# Mutating a minibinder against 6-carboxy-5,6,7,8-tetrahydropterin synthase

The binder covers a patch of strands, loops and helix edges, rich in histidines and small polar residues, on 6-carboxy-5,6,7,8-tetrahydropterin synthase from Fundidesulfovibrio. It is a 75-residue minibinder that meets this surface with its second and third helices. Every structure and binding outcome here is a prediction drawn from a computed interface, not a measurement.

Target sequence: MTKSSERHTPRRGVFQLTVQGDFSSAHCLRNYQGPCEMLHGHNFHVEAVFEGERLTQDTEMLMDFKDLKAALNAVLDKLDHTHLNNLPYFQRRNPTAENLARYIYWELGRAMEGQPAQIHEVSVWEKAASKATYFEVS

Starting binder: DEDDENMSLEERIKTLEKLVEEQGVAEEFKEMTEKFLEKARERGEELSEEDLLAILYSAYEIVIERRERERERER

In silico complex, binder last:
């Protein structure tokens, strides 16, 4: 092996496609300081980043953004206009931005099985300047 | 029994409806609450009086927050 083979070895290129969505729901954070007995309504903003290495030969797309948006919206519809604490996933987990990001990540992971793009990370904003991001590392 | 506290469910709803009218968000509030209630029905959820109040207050907060975000974008 030569030094030039390392510098001429193609770097792994990846494509990331980002889609966004919103949902509105009520939640209460159990065991948090302040009144937990009152539910609070929030408008959550969500960003999902999908990743892949290969484009199709005909259109040269990783995936159509329309399909990625549809997958995200299908997951968000399960959360939208709900009392999050009453959903099975959140009966023993607080519906924090962190746990919402993880829930959405795992739901998208299942929805994308067998697809060219895979979920890379999910971000959830509870307020305009504050987000939680969930991703998994190998 | 049911009146251990100062206000009944109906009185609390009336107070919230007055706030909604004062803020000029009655249509948005009605649509929001209907969506919450429809989703609960689809899941077969049985709503207690406390659940209903929580939905109503949460719907108000959501609508007010949306109005505030829109005003900030338009500044």
């Amino acid at each position: 092996m030569t030094k030039s083979s390392e510098r001429h070895t193609p770097r792994r290129g990846v494509f990331q496609l980002t889609v966004q969505g919103d949902f509105s729901s009520a939640h209460c954070l159990r065991n948090y300081q302040g009144p937990c007995e009152m539910l609070h309504g929030h408008n959550f903003h969500v960003e999902a980043v999908f990743e892949g290495e290969r484009l199709t030969q005909d259109t040269e797309m990783l995936m159509d953004f329309k399909d990625l948006k549809a997958a995200l919206n299908a997951v968000l519809d399960k959360l939208d206009h709900t009392h999050l604490n009453n959903l099975p996933y959140f009966q023993r987990r607080n519906p924090t931005a962190e746990n919402l990001a993880r829930y959405i990540y795992w739901e998208l992971g299942r929805a994308m099985e067998g697809q060219p793009a895979q979920i890379h990370e999910v971000s959830v904003w509870e307020k305009a300047a504050s987000k939680a991001t969930y991703f998994e590392v190998s | 029994d049911e009146d251990d506290e100062n206000m009944s469910l109906e009185e609390r709803i009336k107070t919230l409806e007055k706030l909604v009218e004062e803020q000029g968000v009655a249509e948005e509030f009605k649509e929001m609450t209907e969506k919450f209630l429809e989703k609960a029905r689809e899941r077969g959820e049985e709503l207690s009086e406390e659940d209903l109040l929580a939905i109503l207050y949460s719907a108000y907060e959501i609508v007010i927050e949306r109005r505030e975000r829109e005003r900030e974008r338009e500044r």

Each mutant is made from, and compared with, the parent: the best design so far. Mutations are always in the binder.

## 1. K35L, F36T and R43T

In helix 2, K35 rests against target H81, F36 against target S25, A26, H81 and T82, and R43 against target T82 and L87. True or false: these mutations would boost the binder's affinity for the target.

Prediction: False; affinity falls sharply, and no reliable bound arrangement emerges. Threonine is too small to replace the F36 ring, a plausible cause, but three simultaneous mutations prevent assigning blame.

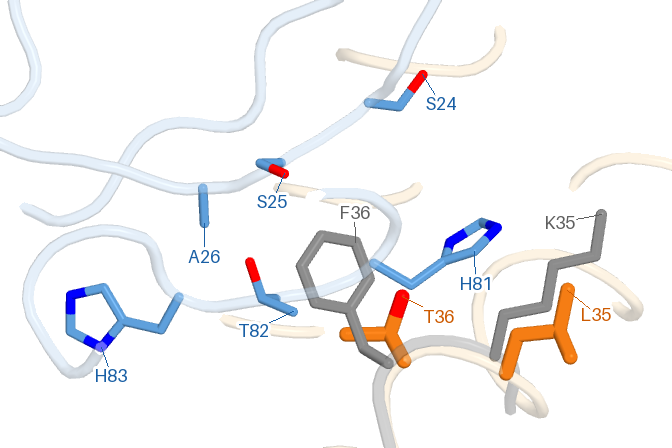
F36T and K35L near target S25, A26, H81 and T82, with old side chains in gray, new ones in orange and target residues in blue. Here and below, any dashes link polar atoms that lie close in one sampled model; only those that persist from model to model count as bonds in the text.

## 2. F36V and R69Y

F36 sits among target S25, A26, H81 and T82, while R69 in helix 3 hydrogen-bonds to the backbone of target N43. Is this mutant a weaker or stronger partner for the target?

Prediction: Much weaker, it appears, with the binder's placement left uncertain. Valine is hydrophobic but lacks the ring's reach, so it may leave a gap. R69Y could also contribute.

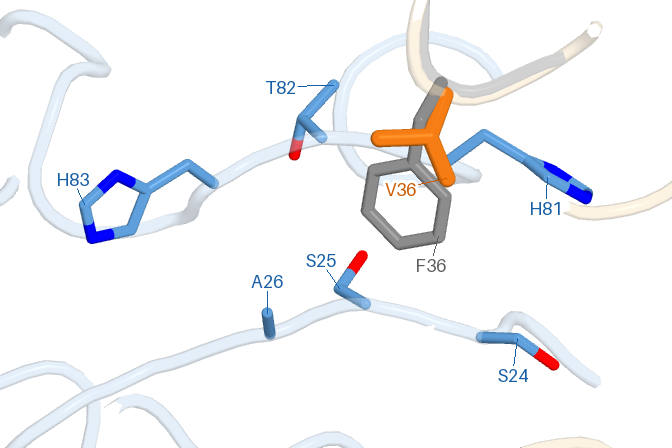
F36V beside target S25, A26, H81 and T82.

## 3. I62Y

I62 in helix 3 nestles against target S24, S25, G41 and H42, and its backbone hydrogen-bonds to target N43. What happens to binding when the binder carries I62Y?

Prediction: Binding probably deteriorates severely, and the complex cannot be modelled with confidence. The helix lies close to the target's strands here, likely leaving too little room for tyrosine.

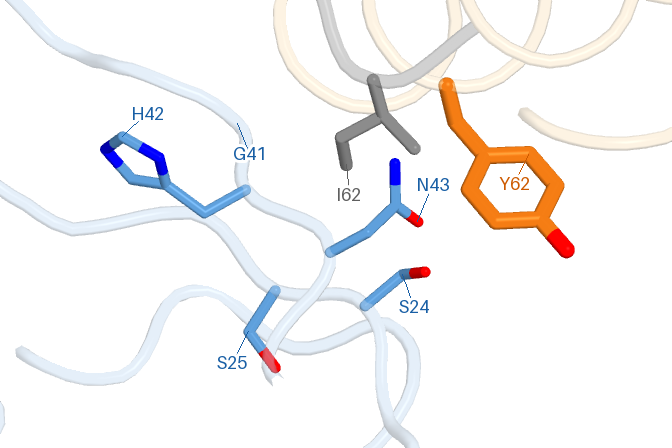
I62Y beside target S24, S25, G41, H42 and N43.

## 4. E61S

E61 in helix 3 hydrogen-bonds to target H40 and to the backbone of target G41. Would E61S make a stronger or a weaker candidate?

Prediction: Weaker, it seems. Serine keeps the G41 bond but loses the one to H40, suggesting that glutamate's longer reach and carboxylate help engage the histidine.

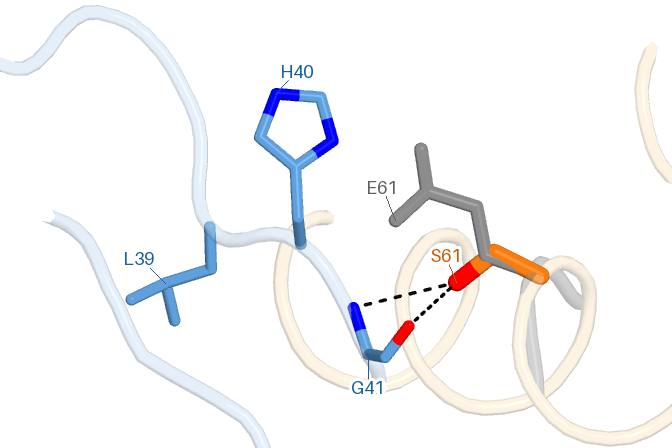
E61S beside target L39, H40 and G41.

## 5. D4Y and R43M

D4 lies in a loop with no lasting target contact, and R43 in helix 2 leans on target T82 and L87. What is this pair likely to do to binding?

Prediction: Likely enhance it, and this mutant becomes the parent. Y4 stays off the target, while M43 packs against L87 alone. Elsewhere, binder M32 loosens from target H81 and binder K39 loses its salt bridge to target D77. An uncharged methionine may suit the neighboring leucine better than arginine does, although neither mutation is tested alone.

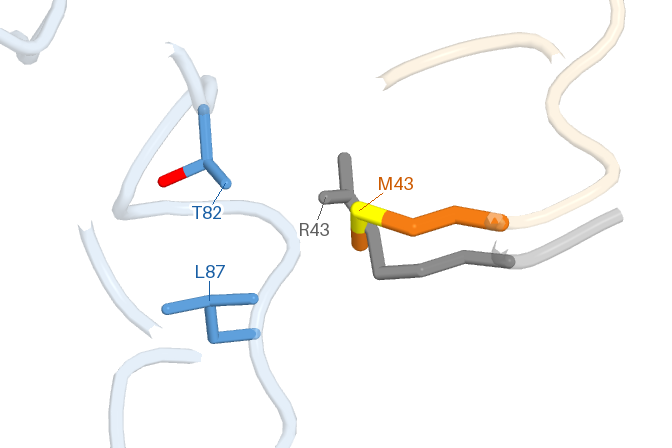
R43M beside target T82 and L87.

## 6. E45T, Y57F and I62L

Loop residue E45 grazes target N86. In helix 3, Y57 has no steady contact, while I62 fits against target S24, G41 and H42. Do these mutations make the binder stickier?

Prediction: No, far less sticky, with no dependable docking. Leucine matches isoleucine in size but branches differently, so shape may matter at position 62. The other two mutations cloud that inference.

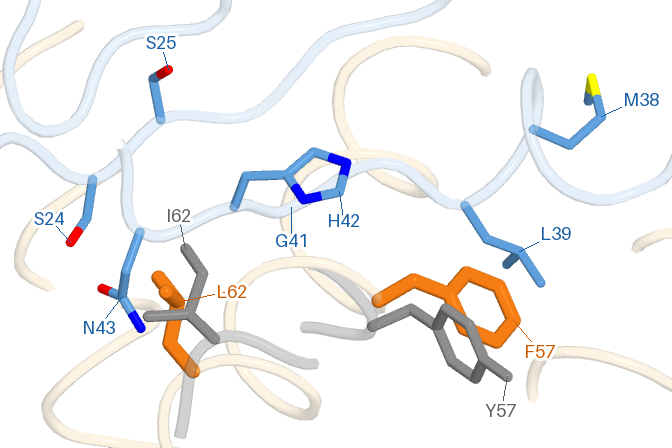
I62L and Y57F near target S24, M38, G41 and H42.

## 7. F36L

The F36 ring in helix 2 lies against target S25, A26, H81 and T82. True or false: F36L would raise affinity for the target.

Prediction: False; affinity drops steeply, and the model finds no convincing complex. This single mutation isolates position 36. Hydrophobicity alone seems insufficient, and the broad, flat ring is probably what fits, consistent with the threonine and valine mutants.

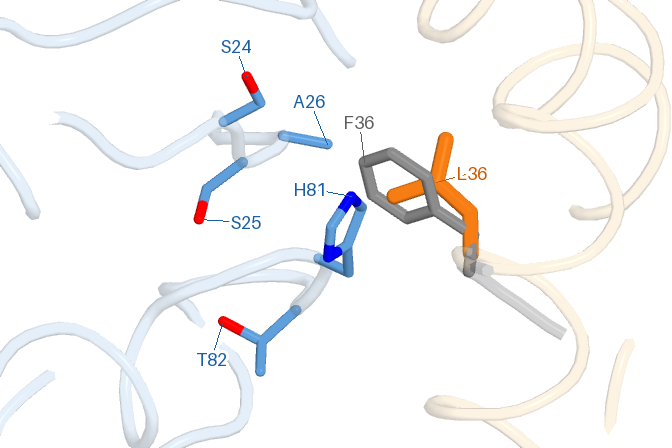
F36L beside target S25, A26, H81 and T82.

## 8. S58K

S58 in helix 3 lightly brushes target A26, L39, H40 and G41. Is the S58K mutant a weaker or stronger partner?

Prediction: Far weaker, it appears, and its position on the target is unresolved. Light contact need not mean spare room: a long, charged lysine probably cannot fit where so many target residues lie close.

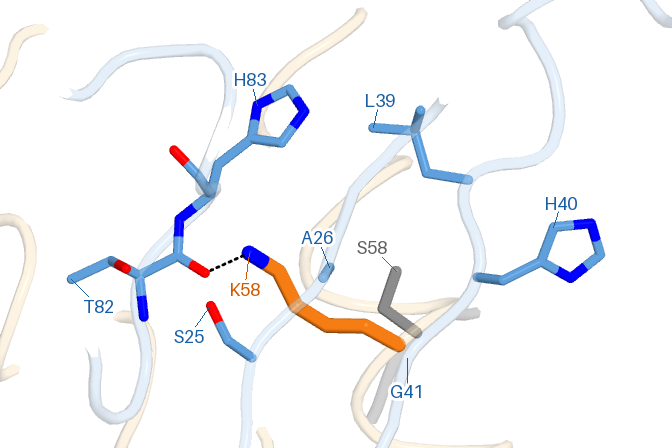
S58K beside target A26, L39, H40 and G41.

## 9. E5Y and I62F

Loop residue E5 has no regular contact with the target, whereas I62 presses on target S24, G41 and H42. What happens to binding with both mutations?

Prediction: Binding probably deteriorates greatly, leaving no trustworthy bound structure. I62F is the likelier cause, given its location and the result for I62Y. Even without a hydroxyl, a ring seems too bulky here, though E5Y is not ruled out.

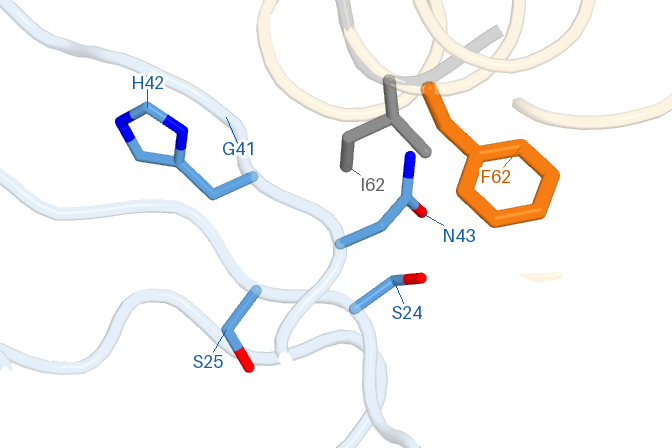
I62F beside target S24, G41, H42 and N43.

## 10. E65I

E65 in helix 3 hydrogen-bonds to both the side chain and the backbone of target N43. Would E65I make a stronger or a weaker candidate?

Prediction: Much weaker, it seems, and the binder no longer docks convincingly. Isoleucine's side chain cannot form hydrogen bonds, so it probably leaves the polar groups of N43 without their partner.

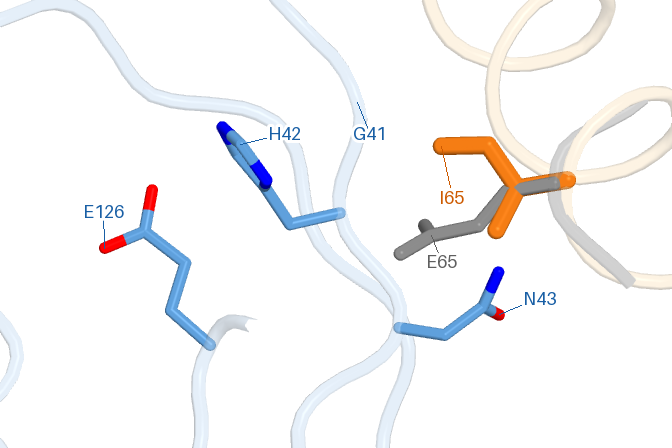
E65I beside target G41, H42, N43 and E126.

## 11. Y57F and E61I

In helix 3, Y57 makes no persistent contact, and E61 hydrogen-bonds to target H40 and G41. What are these mutations likely to do to binding?

Prediction: Likely diminish it. F57 now meets target M38 and I61 rests on G41, but both hydrogen bonds vanish, and binder F36 loses contact with target A26. As with E61S, losing the glutamate is a plausible cause, and the new packing apparently does not compensate.

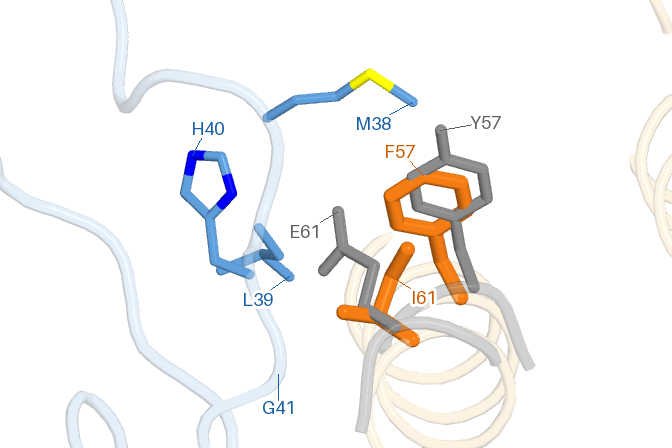
E61I and Y57F beside target M38, L39, H40 and G41.

## 12. K35I, I62T and R66Y

K35 touches target H81, and I62 touches target S24, G41 and H42. R66 in helix 3 hydrogen-bonds to target S24 and N43 and lies against the latter. Does this trio make the binder stickier?

Prediction: No, much less sticky, with no clear binding mode. Threonine branches like isoleucine but is smaller and polar, and tyrosine may be unable to reproduce arginine's bonds. Their effects cannot be separated from each other or from K35I.

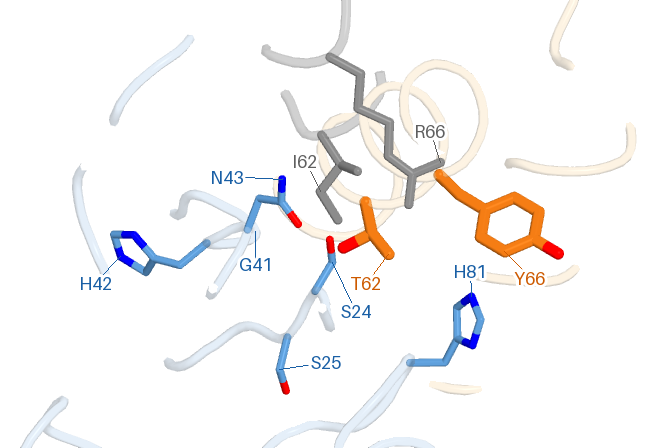
I62T and R66Y near target S24, G41, H42 and N43.

## 13. K35Q

K35 in helix 2 lies alongside target H81. True or false: K35Q would boost affinity for the target.

Prediction: False; affinity stays about level, and the parent is kept. Glutamine preserves the packing and adds a hydrogen bond to H81. The positive charge therefore seems dispensable, and the new bond may merely replace one to water.

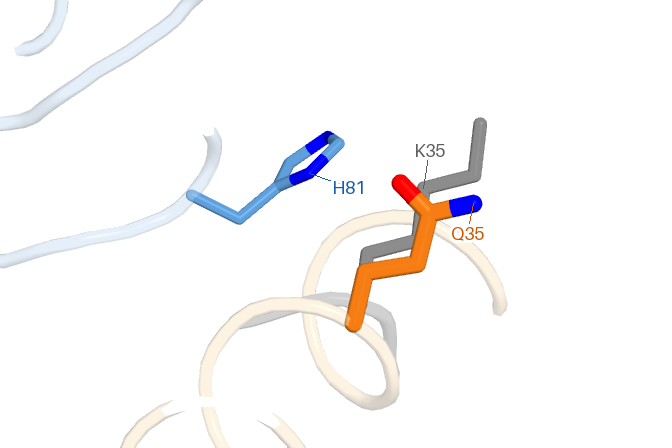
K35Q beside target H81.

## 14. A54L, R66Y and R69L

In helix 3, A54 sits against target L39, R66 hydrogen-bonds to target S24 and N43, and R69 starts out bonded to the N43 backbone. Is this mutant a weaker or stronger partner?

Prediction: Weaker, it appears. L54 still meets L39, but Y66 only skims N43 and L69 has no stable contact. Elsewhere in the binder, M32 regains target H81 and E65 bonds to target H42, while F36 loses target A26 and E61 its bond to target H40. The lost polar contacts probably outweigh the gains, though no single mutation can be blamed.

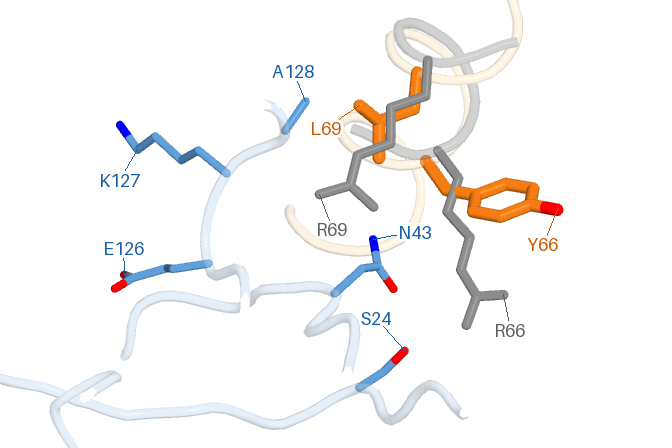
R66Y and R69L near target S24, N43, E126 and K127.

## 15. S58A

S58 in helix 3 makes only glancing contact with target A26, L39, H40 and G41. What happens to binding when the binder carries S58A?

Prediction: Binding probably improves, and this mutant becomes the parent. A58 packs against A26. Alanine favors helices and avoids burying a hydroxyl, either of which may help. Together with S58K, this suggests a tight spot suited to a small, nonpolar side chain.

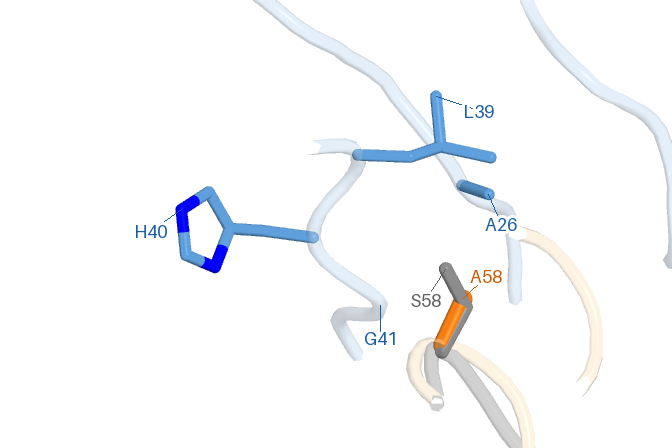
S58A beside target A26, L39, H40 and G41.

## 16. M32V, A54S and I64L

M32 in helix 2 just reaches target H81. In helix 3, A54 rests on target L39 and I64 has no sustained contact. Would this mutant be a stronger or a weaker candidate?

Prediction: Stronger, it seems, and all three mutations are kept. V32 still grazes H81, S54 still rests on L39, and L64 stays clear of the target. These nearly unchanged contacts do not explain the gain.

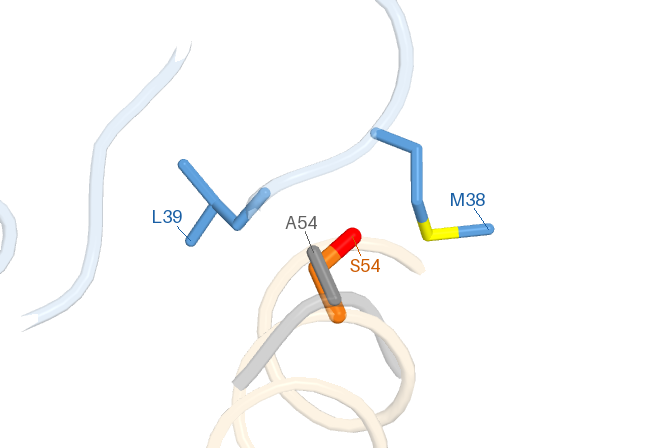
A54S beside target M38 and L39.

## The best design

Mutant 16 is the best overall, carrying D4Y, M32V, R43M, A54S, S58A and I64L. Its interface is modelled with confidence, and it is predicted to bind far better than the starting design.

Final binder: DEDYENMSLEERIKTLEKLVEEQGVAEEFKEVTEKFLEKAREMGEELSEEDLLSILYAAYEIVLERRERERERER

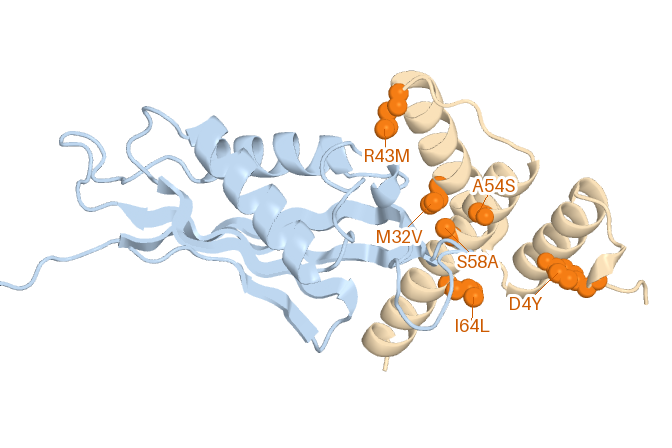
The final complex, with the target in pale blue, the binder in pale orange and side chains that differ from the start as orange spheres.

## What this target wants from a binder

The predictions favor two closely fitted hydrophobic anchors: phenylalanine at binder position 36, against target S25, A26, H81 and T82, and isoleucine at 62, against target S24, G41 and H42. Every mutant altering either fares far worse, though only F36L and I62Y are tested alone.

They also favor long, polar side chains along helix 3: binder E61 for target H40 and G41, E65 for target N43, and, on less direct evidence, R66 for target S24 and N43. Binder K39 keeps its hydrogen bonds to the backbone of target D77 and D80 but is never varied.

Binder position 58 does best with alanine, and 35 accepts lysine or glutamine. Methionine at 43 and serine at 54 sit against target L87 and L39 respectively, but both arrive with other mutations, so their own contributions are uncertain.

The predictions argue against shrinking the side chain at 36, placing rings at 62, putting a long, charged residue at 58, or trading helix 3's hydrogen bonds for hydrophobic contact.